# Fitting an Antibody Fv to a DUF2007 Domain

An arginine projects from a β-strand of the target, a DUF2007 domain-containing protein from Bacteroidota, offering a binder both a positive charge and a backbone available for hydrogen bonding.

The target sequence is: MEKEWKRIYISNKIHLVEIVRAVLADNDIPSVVVDKRDSSYISIGDIEVYVSEENAILAQVLIEQNSL

The starting antibody Fv is: VH: QVQLQESGPGLVKPSETLSLTCTVSGGSISSSEYDWGWIRQPPGKGLEWIGSIYYSGSAAYNPSLKSRVTISVDTSKNQFSLKMNSMTAADTAVYYCAREAHIILNPPYQTIAIYFDYWGQGTLVTVSS VL: QSALTQPPSVSGAPGQRVAISCTGSSANIGAGMLVHWYQQLPRTAPKLLIYGVDKRASGVPDRFSGSQSGTSASLVITGLQPEDEADYFCQSIDKSLNAFVFGTGTKVTVL

Computed backbone of the complex, before any changes:
Amino acid sequence: MEKEWKRIYISNKIHLVEIVRAVLADNDIPSVVVDKRDSSYISIGDIEVYVSEENAILAQVLIEQNSL
Amino acid sequence: QVQLQESGPGLVKPSETLSLTCTVSGGSISSSEYDWGWIRQPPGKGLEWIGSIYYSGSAAYNPSLKSRVTISVDTSKNQFSLKMNSMTAADTAVYYCAREAHIILNPPYQTIAIYFDYWGQGTLVTVSS
Amino acid sequence: QSALTQPPSVSGAPGQRVAISCTGSSANIGAGMLVHWYQQLPRTAPKLLIYGVDKRASGVPDRFSGSQSGTSASLVITGLQPEDEADYFCQSIDKSLNAFVFGTGTKVTVL
């Protein structure tokens, strides 16, 4: 039912990523982290947070409300 | 629905700098979901990725072109731009801007897909002496 | 040498099946990098056709299908229609070139 996960946050600061994951977890939103700093993907070299498609809008709102 | 439109001069003299702008409408360039890319196609030939930018200003470039390419973003105008120095006849091509999607498929296993889901119509740039 | 090689052309009559190969290497498809496909109608921009190996973009008919195995990928068009006459490009990531790479392109001709 979830098919695809969307990128909703990028930062090169791991502690901000950890805060984002905690905010999402407090709201029962599962998340996946991809660290592209040492990955073989074409990347801007940052840490990325992904959530399922159905949670993407809520996740973005929560991040914005927490000034992240 | 998001739309992308390239603008800039169609003719550039050898050794001069190409400057192109992509205007995004029907959506915001200030999105965590997407990067924004430039891709070119010499007439009758294939496609070459030039580089991509995230709205923070951070960019990645094709290493074959990196020494002479700069991509920038202006979030207040919902635009991103390409500058390419030292143009030669080999740089004659249609230049496209495109939205770059980043998704994970099969989430526990992190199968990452990165592709270009919307393209501008393209602008022909001819390098002529 | 191109990172992703495609046949220059393929052809078929209306209703027939055509297949377009995208041959890569251990630096791209063979490293698990996913393949995406674009259709380019004459004098137009490329349009996303297939992403994530086998997922059709919105509005793409189910006669288009994709697959990937080993160091290669394939786009199959069944029930070929005159409007399918176009150029088709595969795209992936090449880890050694550190770049998005596009295939050499295949012109599909409907006879």
């Amino acid at each position: 039912m979830e098919k695809e996960w969307k990128r909703i946050y990028i930062s090169n600061k791991i502690h901000l990523v950890e805060i984002v994951r905690a905010v999402l977890a407090d709201n029962d939103i599962p998340s996946v982290v991809v660290d592209k700093r040492d990955s073989s993907y074409i990347s801007i070299g940052d840490i990325e947070v992904y959530v399922s498609e159905e949670n993407a809008i809520l996740a973005q709102v929560l991040i914005e409300q927490n000034s992240l | 629905q998001v739309q992308l439109q390239e603008s800039g001069p169609g003719l550039v003299k050898p050794s001069e700098t190409l400057s192109l702008t992509c205007t995004v409408s029907g959506g915001s360039i200030s999105s965590s979901e997407y990067d924004w890319g430039w891709i070119r196609q010499p007439p009758g030939k294939g496609l070459e990725w030039i580089g991509s930018i995230y709205y923070s200003g951070s960019a990645a470039y094709n290493p074959s072109l990196k020494s002479r390419v700069t991509i920038s973003v202006d979030t207040s105008k919902n635009q991103f731009s390409l500058k390419m120095n030292s143009m030669t006849a080999a740089d004659t091509a249609v230049y496209y801007c495109a939205r770059e999607a980043h998704i994970i498929l099969n989430p526990p296993y992190q199968t990452i897909a990165i592709y270009f889901d919307y393209w501008g119509q393209g602008t022909l740039v001819t390098v002529s002496s | 040498q191109s990172a992703l090689t495609q046949p220059p052309s393929v052809s078929g009559a209306p209703g027939q099946r055509v297949a377009i190969s995208c041959t890569g290497s251990s630096a791209n498809i063979g490293a698990g990098m996913l393949v995406h496909w674009y259709q380019q109608l004459p004098r137009t921009a490329p349009k996303l056709l297939i992403y994530g190996v086998d997922k059709r973009a919105s509005g793409v008919p189910d006669r288009f299908s994709g697959s990937q195995s080993g160091t290669s990928a394939s786009l199959v068009i069944t029930g070929l229609q005159p409007e399918d006459e176009a150029d088709y490009f595969c795209q992936s990531i090449d880890k050694s070139l550190n770049a998005f790479v596009f295939g050499t392109g295949t012109k599909v001709t409907v006879l």

Heavy- and light-chain residues carry the prefixes H: and L:, and target residues carry none, so the arginine is R7. Numbering is sequential along each chain and follows no antibody scheme. All structures and binding outcomes here are computational estimates, and none has been measured. Each variant is compared with the parent sequence, the best design up to that point.

## 1. H:S32→G + H:E33→M + H:P107→I

In CDR-H1, H:S32 makes a backbone hydrogen bond to R7 and touches I8, while H:E33 forms a salt bridge with K6. In CDR-H3, H:P107 rests on W5.

The variant ranks better and becomes the parent sequence. H:G32 keeps the backbone bond, H:M33 trades the salt bridge for packing against K6, I8 and Q60, and H:I107 reaches both W5 and V32. Elsewhere, H:Y54 gains contact with I44 and a hydrogen bond to D46. Broader nonpolar packing may explain the gain, but no substitution can be credited alone.

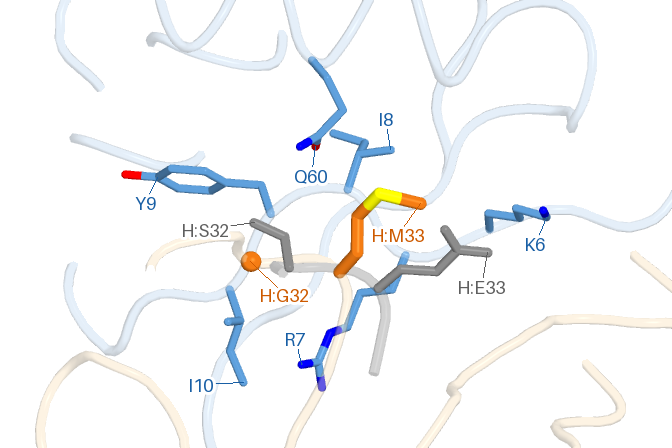
H:E33→M and H:S32→G, with old side chains in gray and new in orange, beside target residues including K6, R7, I8 and Q60 in blue. Throughout, dashed lines are the polar contacts of just the one model drawn; only those that persist from model to model count as bonds in the text.

## 2. H:S58→Y

H:S58, in CDR-H2, only grazes I44 and D46. With tyrosine here, the Fv is expected to be a weaker binder.

The ring meets I44 and G45 and its side chain hydrogen-bonds to N12, but H:Y54 loses D46, and H:Y55 loses its bond to the I10 backbone. The added bulk probably unsettles its neighbors.

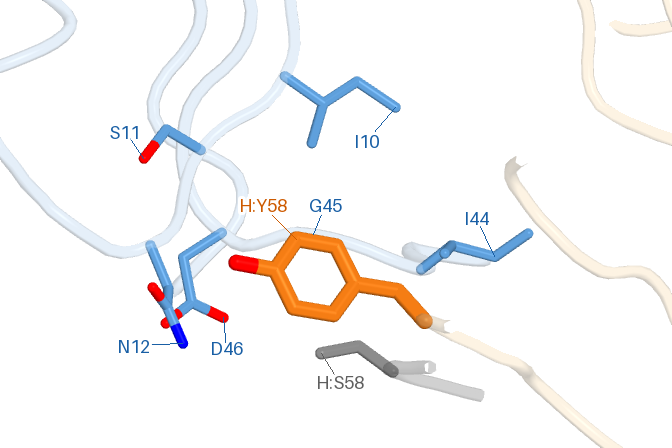
H:S58→Y near target N12, I44, G45 and D46.

## 3. H:Y54→F

This CDR-H2 tyrosine lies against I10, I44 and D46 and hydrogen-bonds to D46. Phenylalanine ranks worse.

The ring still covers I10 and I44, but the D46 interaction disappears, as does the bond from H:Y55 to I10. Since only a hydroxyl is removed, its bond to the aspartate likely helps position the loop.

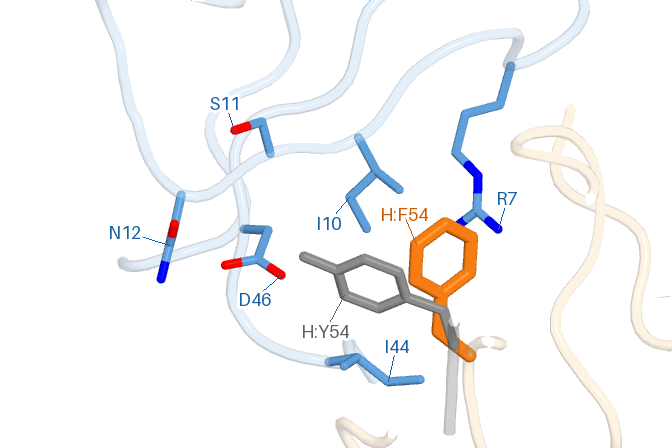
H:Y54→F with target I10, I44 and D46.

## 4. H:L105→R

H:L105, in CDR-H3, leans on E4. The ranking is essentially unchanged, and the parent sequence stays.

Despite its complementary charge, the arginine finds no lasting partner, and H:I107 loses contact with W5. Placing opposite charges near each other does not guarantee a salt bridge.

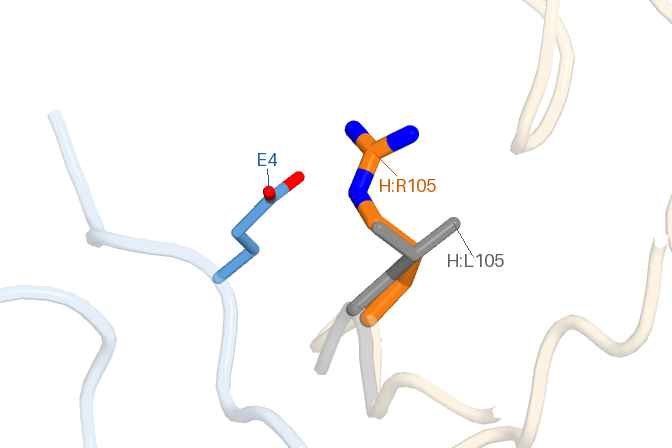
H:L105→R beside target E4.

## 5. H:Y34→V

H:Y34, in CDR-H1, engages R7 through a backbone hydrogen bond. The valine variant is expected to be a weaker binder.

That bond survives, but H:Y54 loses D46 and H:Y55 loses I10. The large side chain may support CDR-H2 in a way that a short, branched one cannot.

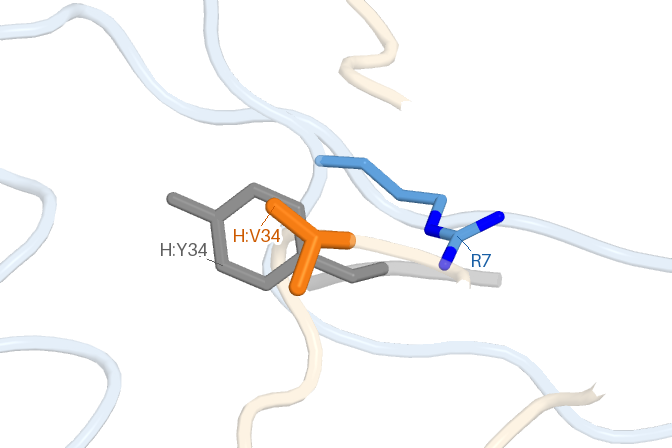
H:Y34→V next to target R7.

## 6. L:N98→W

In CDR-L3, L:N98 sits against I42, part of a target loop. This variant ranks far worse.

No reliable binding arrangement is predicted, so contacts cannot explain the result. Tryptophan may simply be too large for the space.

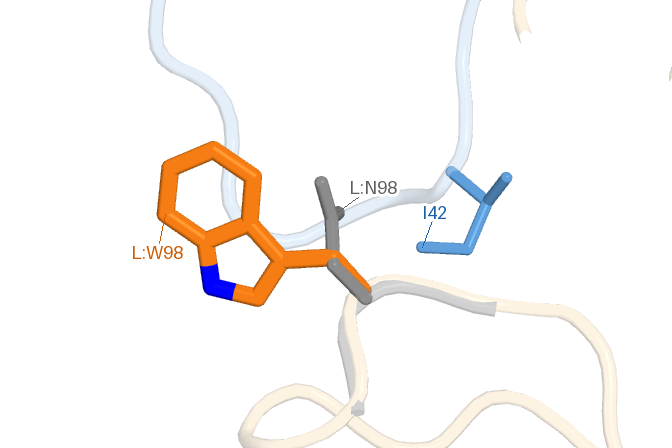
L:N98→W near target I42, with the variant laid onto the parent's pose.

## 7. L:F100→M

L:F100, also in CDR-L3, packs against I42. Methionine ranks about the same and is not carried forward.

It only brushes I42, which suggests that close packing from this position contributes little.

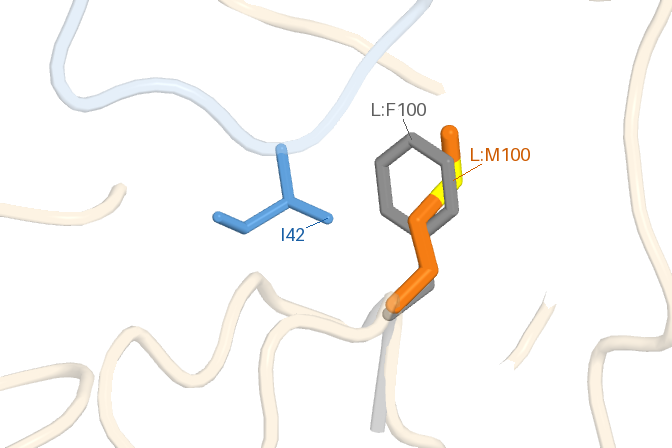
L:F100→M alongside target I42.

## 8. H:Y34→F

The parent sequence still has H:Y34 and its backbone bond to R7. Phenylalanine leaves the ranking about level, and tyrosine is retained.

The backbone bond persists, and H:S58 gains a hydrogen bond to D46. Together with the valine result, this suggests that the aromatic ring matters here while the hydroxyl, unlike that of H:Y54, is dispensable.

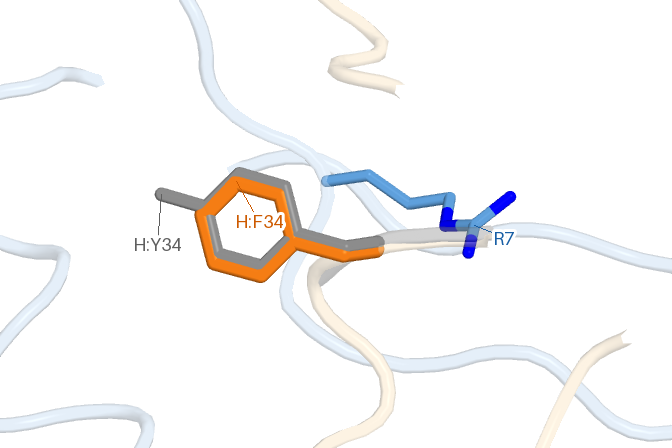
H:Y34→F next to target R7.

## 9. H:G32→E + H:S58→E + H:I104→R

H:G32 has a backbone bond to R7, and H:S58 lies at the fringe of I44 and D46. In CDR-H3, H:I104 pairs its backbone with that of W5 and rests on Y50. The combination is expected to be a much weaker binder.

The Fv docks differently, with H:E32 at R37, H:E58 at N12, and H:R104 scarcely reaching V33 and D35. The new charges may be incompatible with the original fit, though their effects cannot be separated.

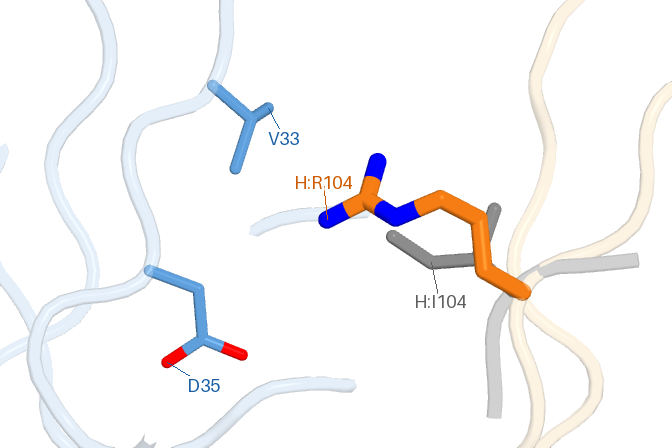
H:I104→R near target V33 and D35, with the parent binder laid onto the new pose.

## 10. L:K55→H

L:K55, in CDR-L2, makes only glancing contact with E4. Histidine brings no appreciable change in rank, so lysine stays.

The new contact is equally marginal, as befits a position at the rim of the interface.

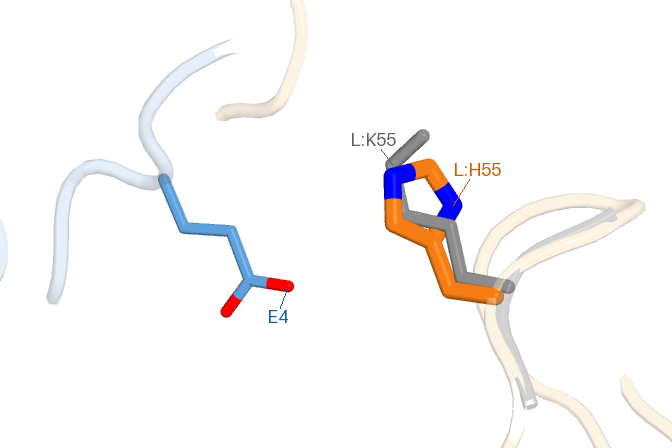
L:K55→H beside target E4.

## 11. H:H102→R + H:I104→P + H:I107→L

H:H102 pairs backbones with R7, touches R7 and Y50, and hydrogen-bonds to K36. Further along CDR-H3, H:I104 pairs with W5 and touches Y50, while H:I107 covers W5 and V32. The variant ranks far worse.

The prediction yields no dependable complex. Proline lacks an amide hydrogen and could disrupt the backbone pairing, and arginine could be repelled by R7 and K36, but neither cause is isolated.

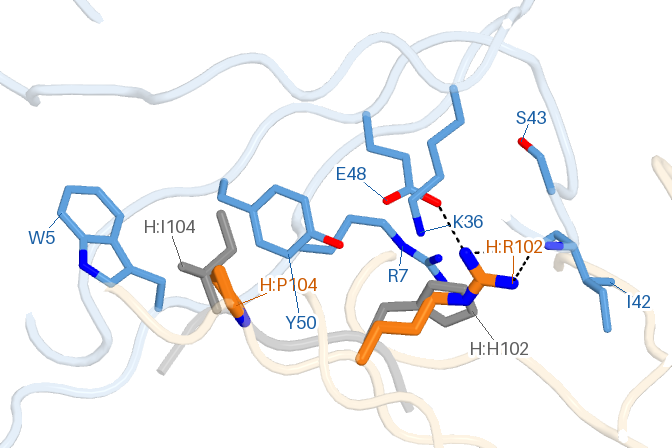
H:H102→R and H:I104→P among target W5, R7, K36 and Y50.

## 12. H:I112→F

H:I112, in CDR-H3, contacts V34 and Y41. The phenylalanine variant is expected to be a stronger binder and becomes the parent sequence.

The ring keeps V34 and exchanges Y41 for K36 and Y50, both of which H:H102 gives up. A broad aromatic face probably suits the surface formed by the valine, the tyrosine ring and the lysine's hydrocarbon stem.

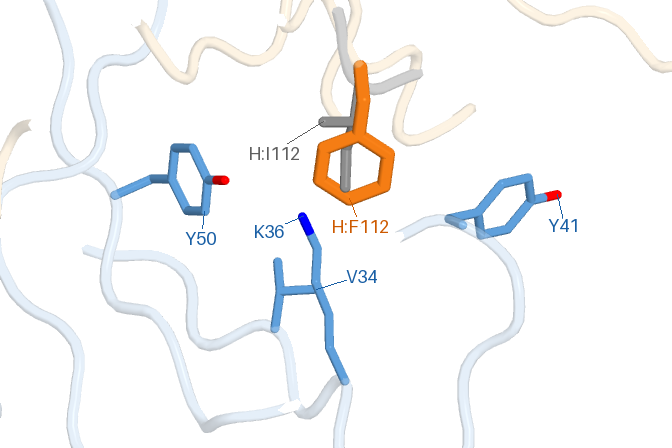
H:I112→F with target V34, K36, Y41 and Y50.

## 13. H:Y34→P + H:D35→K + L:M33→G

In CDR-H1, H:Y34 holds R7 by a backbone bond and H:D35 holds it by a salt bridge. L:M33, in CDR-L1, lies against Y41. Together, the substitutions rank far worse than the new parent.

No trustworthy pose emerges. Lysine facing R7, a backbone constrained by proline and lost packing on Y41 are all plausible contributors.

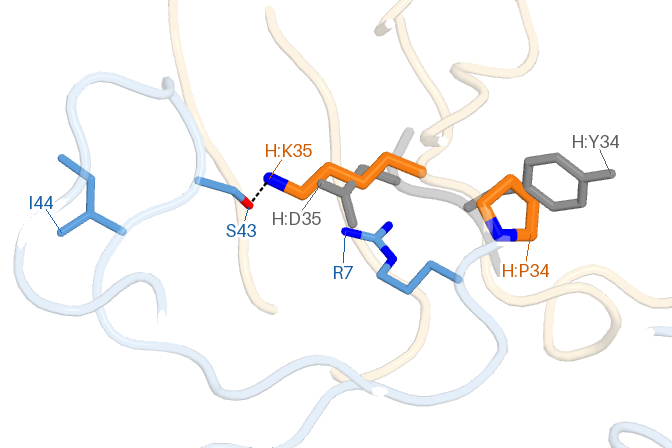
H:D35→K and H:Y34→P near target R7, S43 and I44.

## 14. H:Y54→D

H:Y54 still spans I10, I44 and D46, with its hydrogen bond to D46. With aspartate, the Fv is expected to be a far weaker binder.

Its placement on the target is uncertain. The likely reason is that aspartate removes the ring that phenylalanine preserves and also brings a negative charge toward D46.

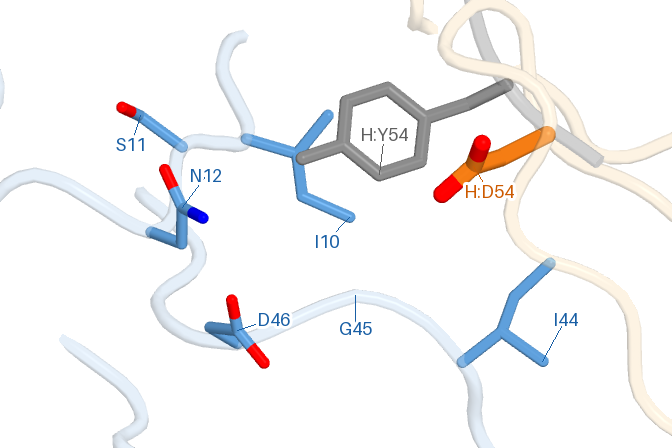
H:Y54→D with target I10, I44 and D46.

## 15. H:H102→E + H:I107→Y + L:Y51→K

H:H102 now packs and hydrogen-bonds with R7, and H:I107 touches W5 and V32. The framework residue L:Y51 rests on E4 and hydrogen-bonds to it. This combination ranks far worse.

Yet the new contacts look attractive. H:E102 keeps the backbone pairing, forms salt bridges with R7 and K36, and bonds to Y50. L:K51 bridges to E4, and H:Y107 retains W5 and V32. However, H:E102 also approaches the like-charged E48. That repulsion, or the cost of burying charges, may outweigh the gains, though the contacts do not settle the matter.

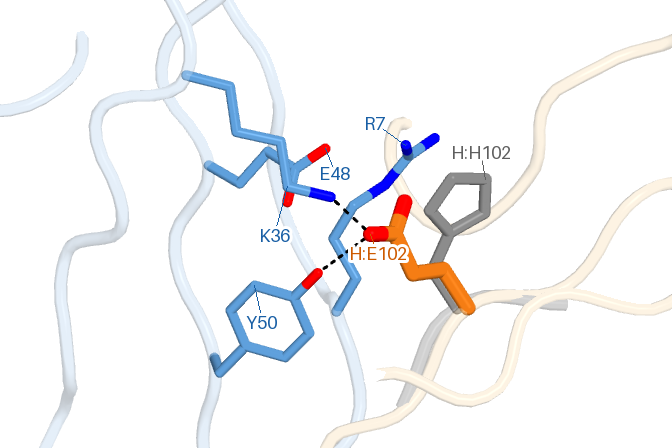
H:H102→E among target R7, K36, E48 and Y50.

## 16. H:G32→M + H:D35→I + H:I104→V

H:G32 supplies a backbone bond to R7, H:D35 supplies the salt bridge, and H:I104 engages W5 and Y50. The variant is expected to be a much weaker binder.

H:V104 preserves the contacts of isoleucine. H:M32 packs against I8, Y9 and I63, and H:I35 against R7 and I44. However, R7 loses the salt bridge and its backbone bonds with CDR-H1, and H:Y54 loses D46. Extra nonpolar contact apparently fails to replace this polar network.

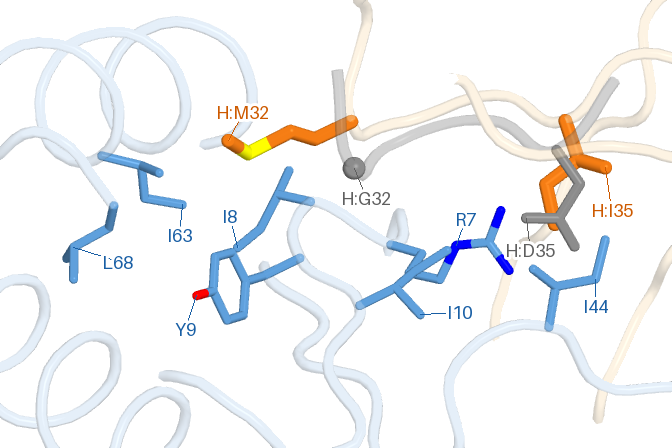
H:G32→M and H:D35→I near target R7, I8, Y9, I44 and I63.

## The resulting design

Variant 12 is the best overall. It carries H:S32→G + H:E33→M + H:P107→I + H:I112→F, ranks better than the starting Fv, and has a confidently predicted interface.

Its sequence is: VH: QVQLQESGPGLVKPSETLSLTCTVSGGSISSGMYDWGWIRQPPGKGLEWIGSIYYSGSAAYNPSLKSRVTISVDTSKNQFSLKMNSMTAADTAVYYCAREAHIILNIPYQTFAIYFDYWGQGTLVTVSS VL: QSALTQPPSVSGAPGQRVAISCTGSSANIGAGMLVHWYQQLPRTAPKLLIYGVDKRASGVPDRFSGSQSGTSASLVITGLQPEDEADYFCQSIDKSLNAFVFGTGTKVTVL

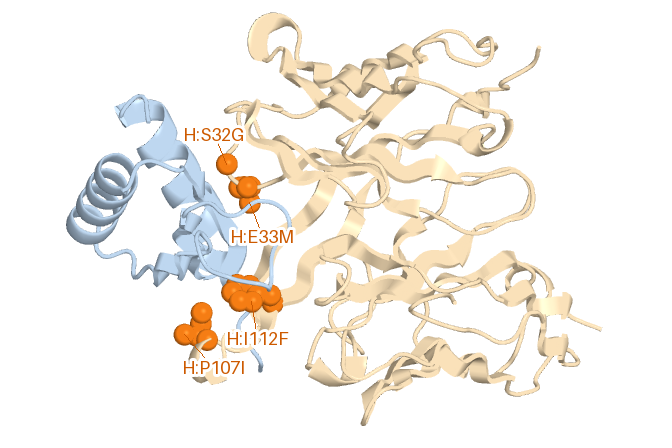
The whole final complex, with the target in pale blue, the binder in pale orange, and side chains that differ from the start as orange spheres.

## What this target wants from a binder

The predictions favor a polar core around the target's W5–R7 strand. H:G32, H:Y34 and H:H102 make backbone bonds with R7, H:I104 pairs with W5, and H:D35 supplies a negative charge for R7. Nearby, the preference is for an aromatic ring at H:34 and for tyrosine at H:54, whose ring covers I10 and I44 while its hydroxyl reaches D46.

Around this core, the predictions favor nonpolar packing, most clearly phenylalanine at H:112 against V34, K36 and Y50. Methionine at H:33 and isoleucine at H:107 are supported only as a set with glycine at H:32. The light chain adds L:M33 on Y41 and L:Y51 on E4, while H:105, L:55 and L:100 each tolerate the replacement tried.

The predictions disfavor bulky aromatics at H:58 and L:98, valine at H:34, and loss of the hydroxyl or ring at H:54. Less directly, the combined variants argue against prolines at backbone-bonding positions, new charges in the core, and removal of the aspartate that meets R7.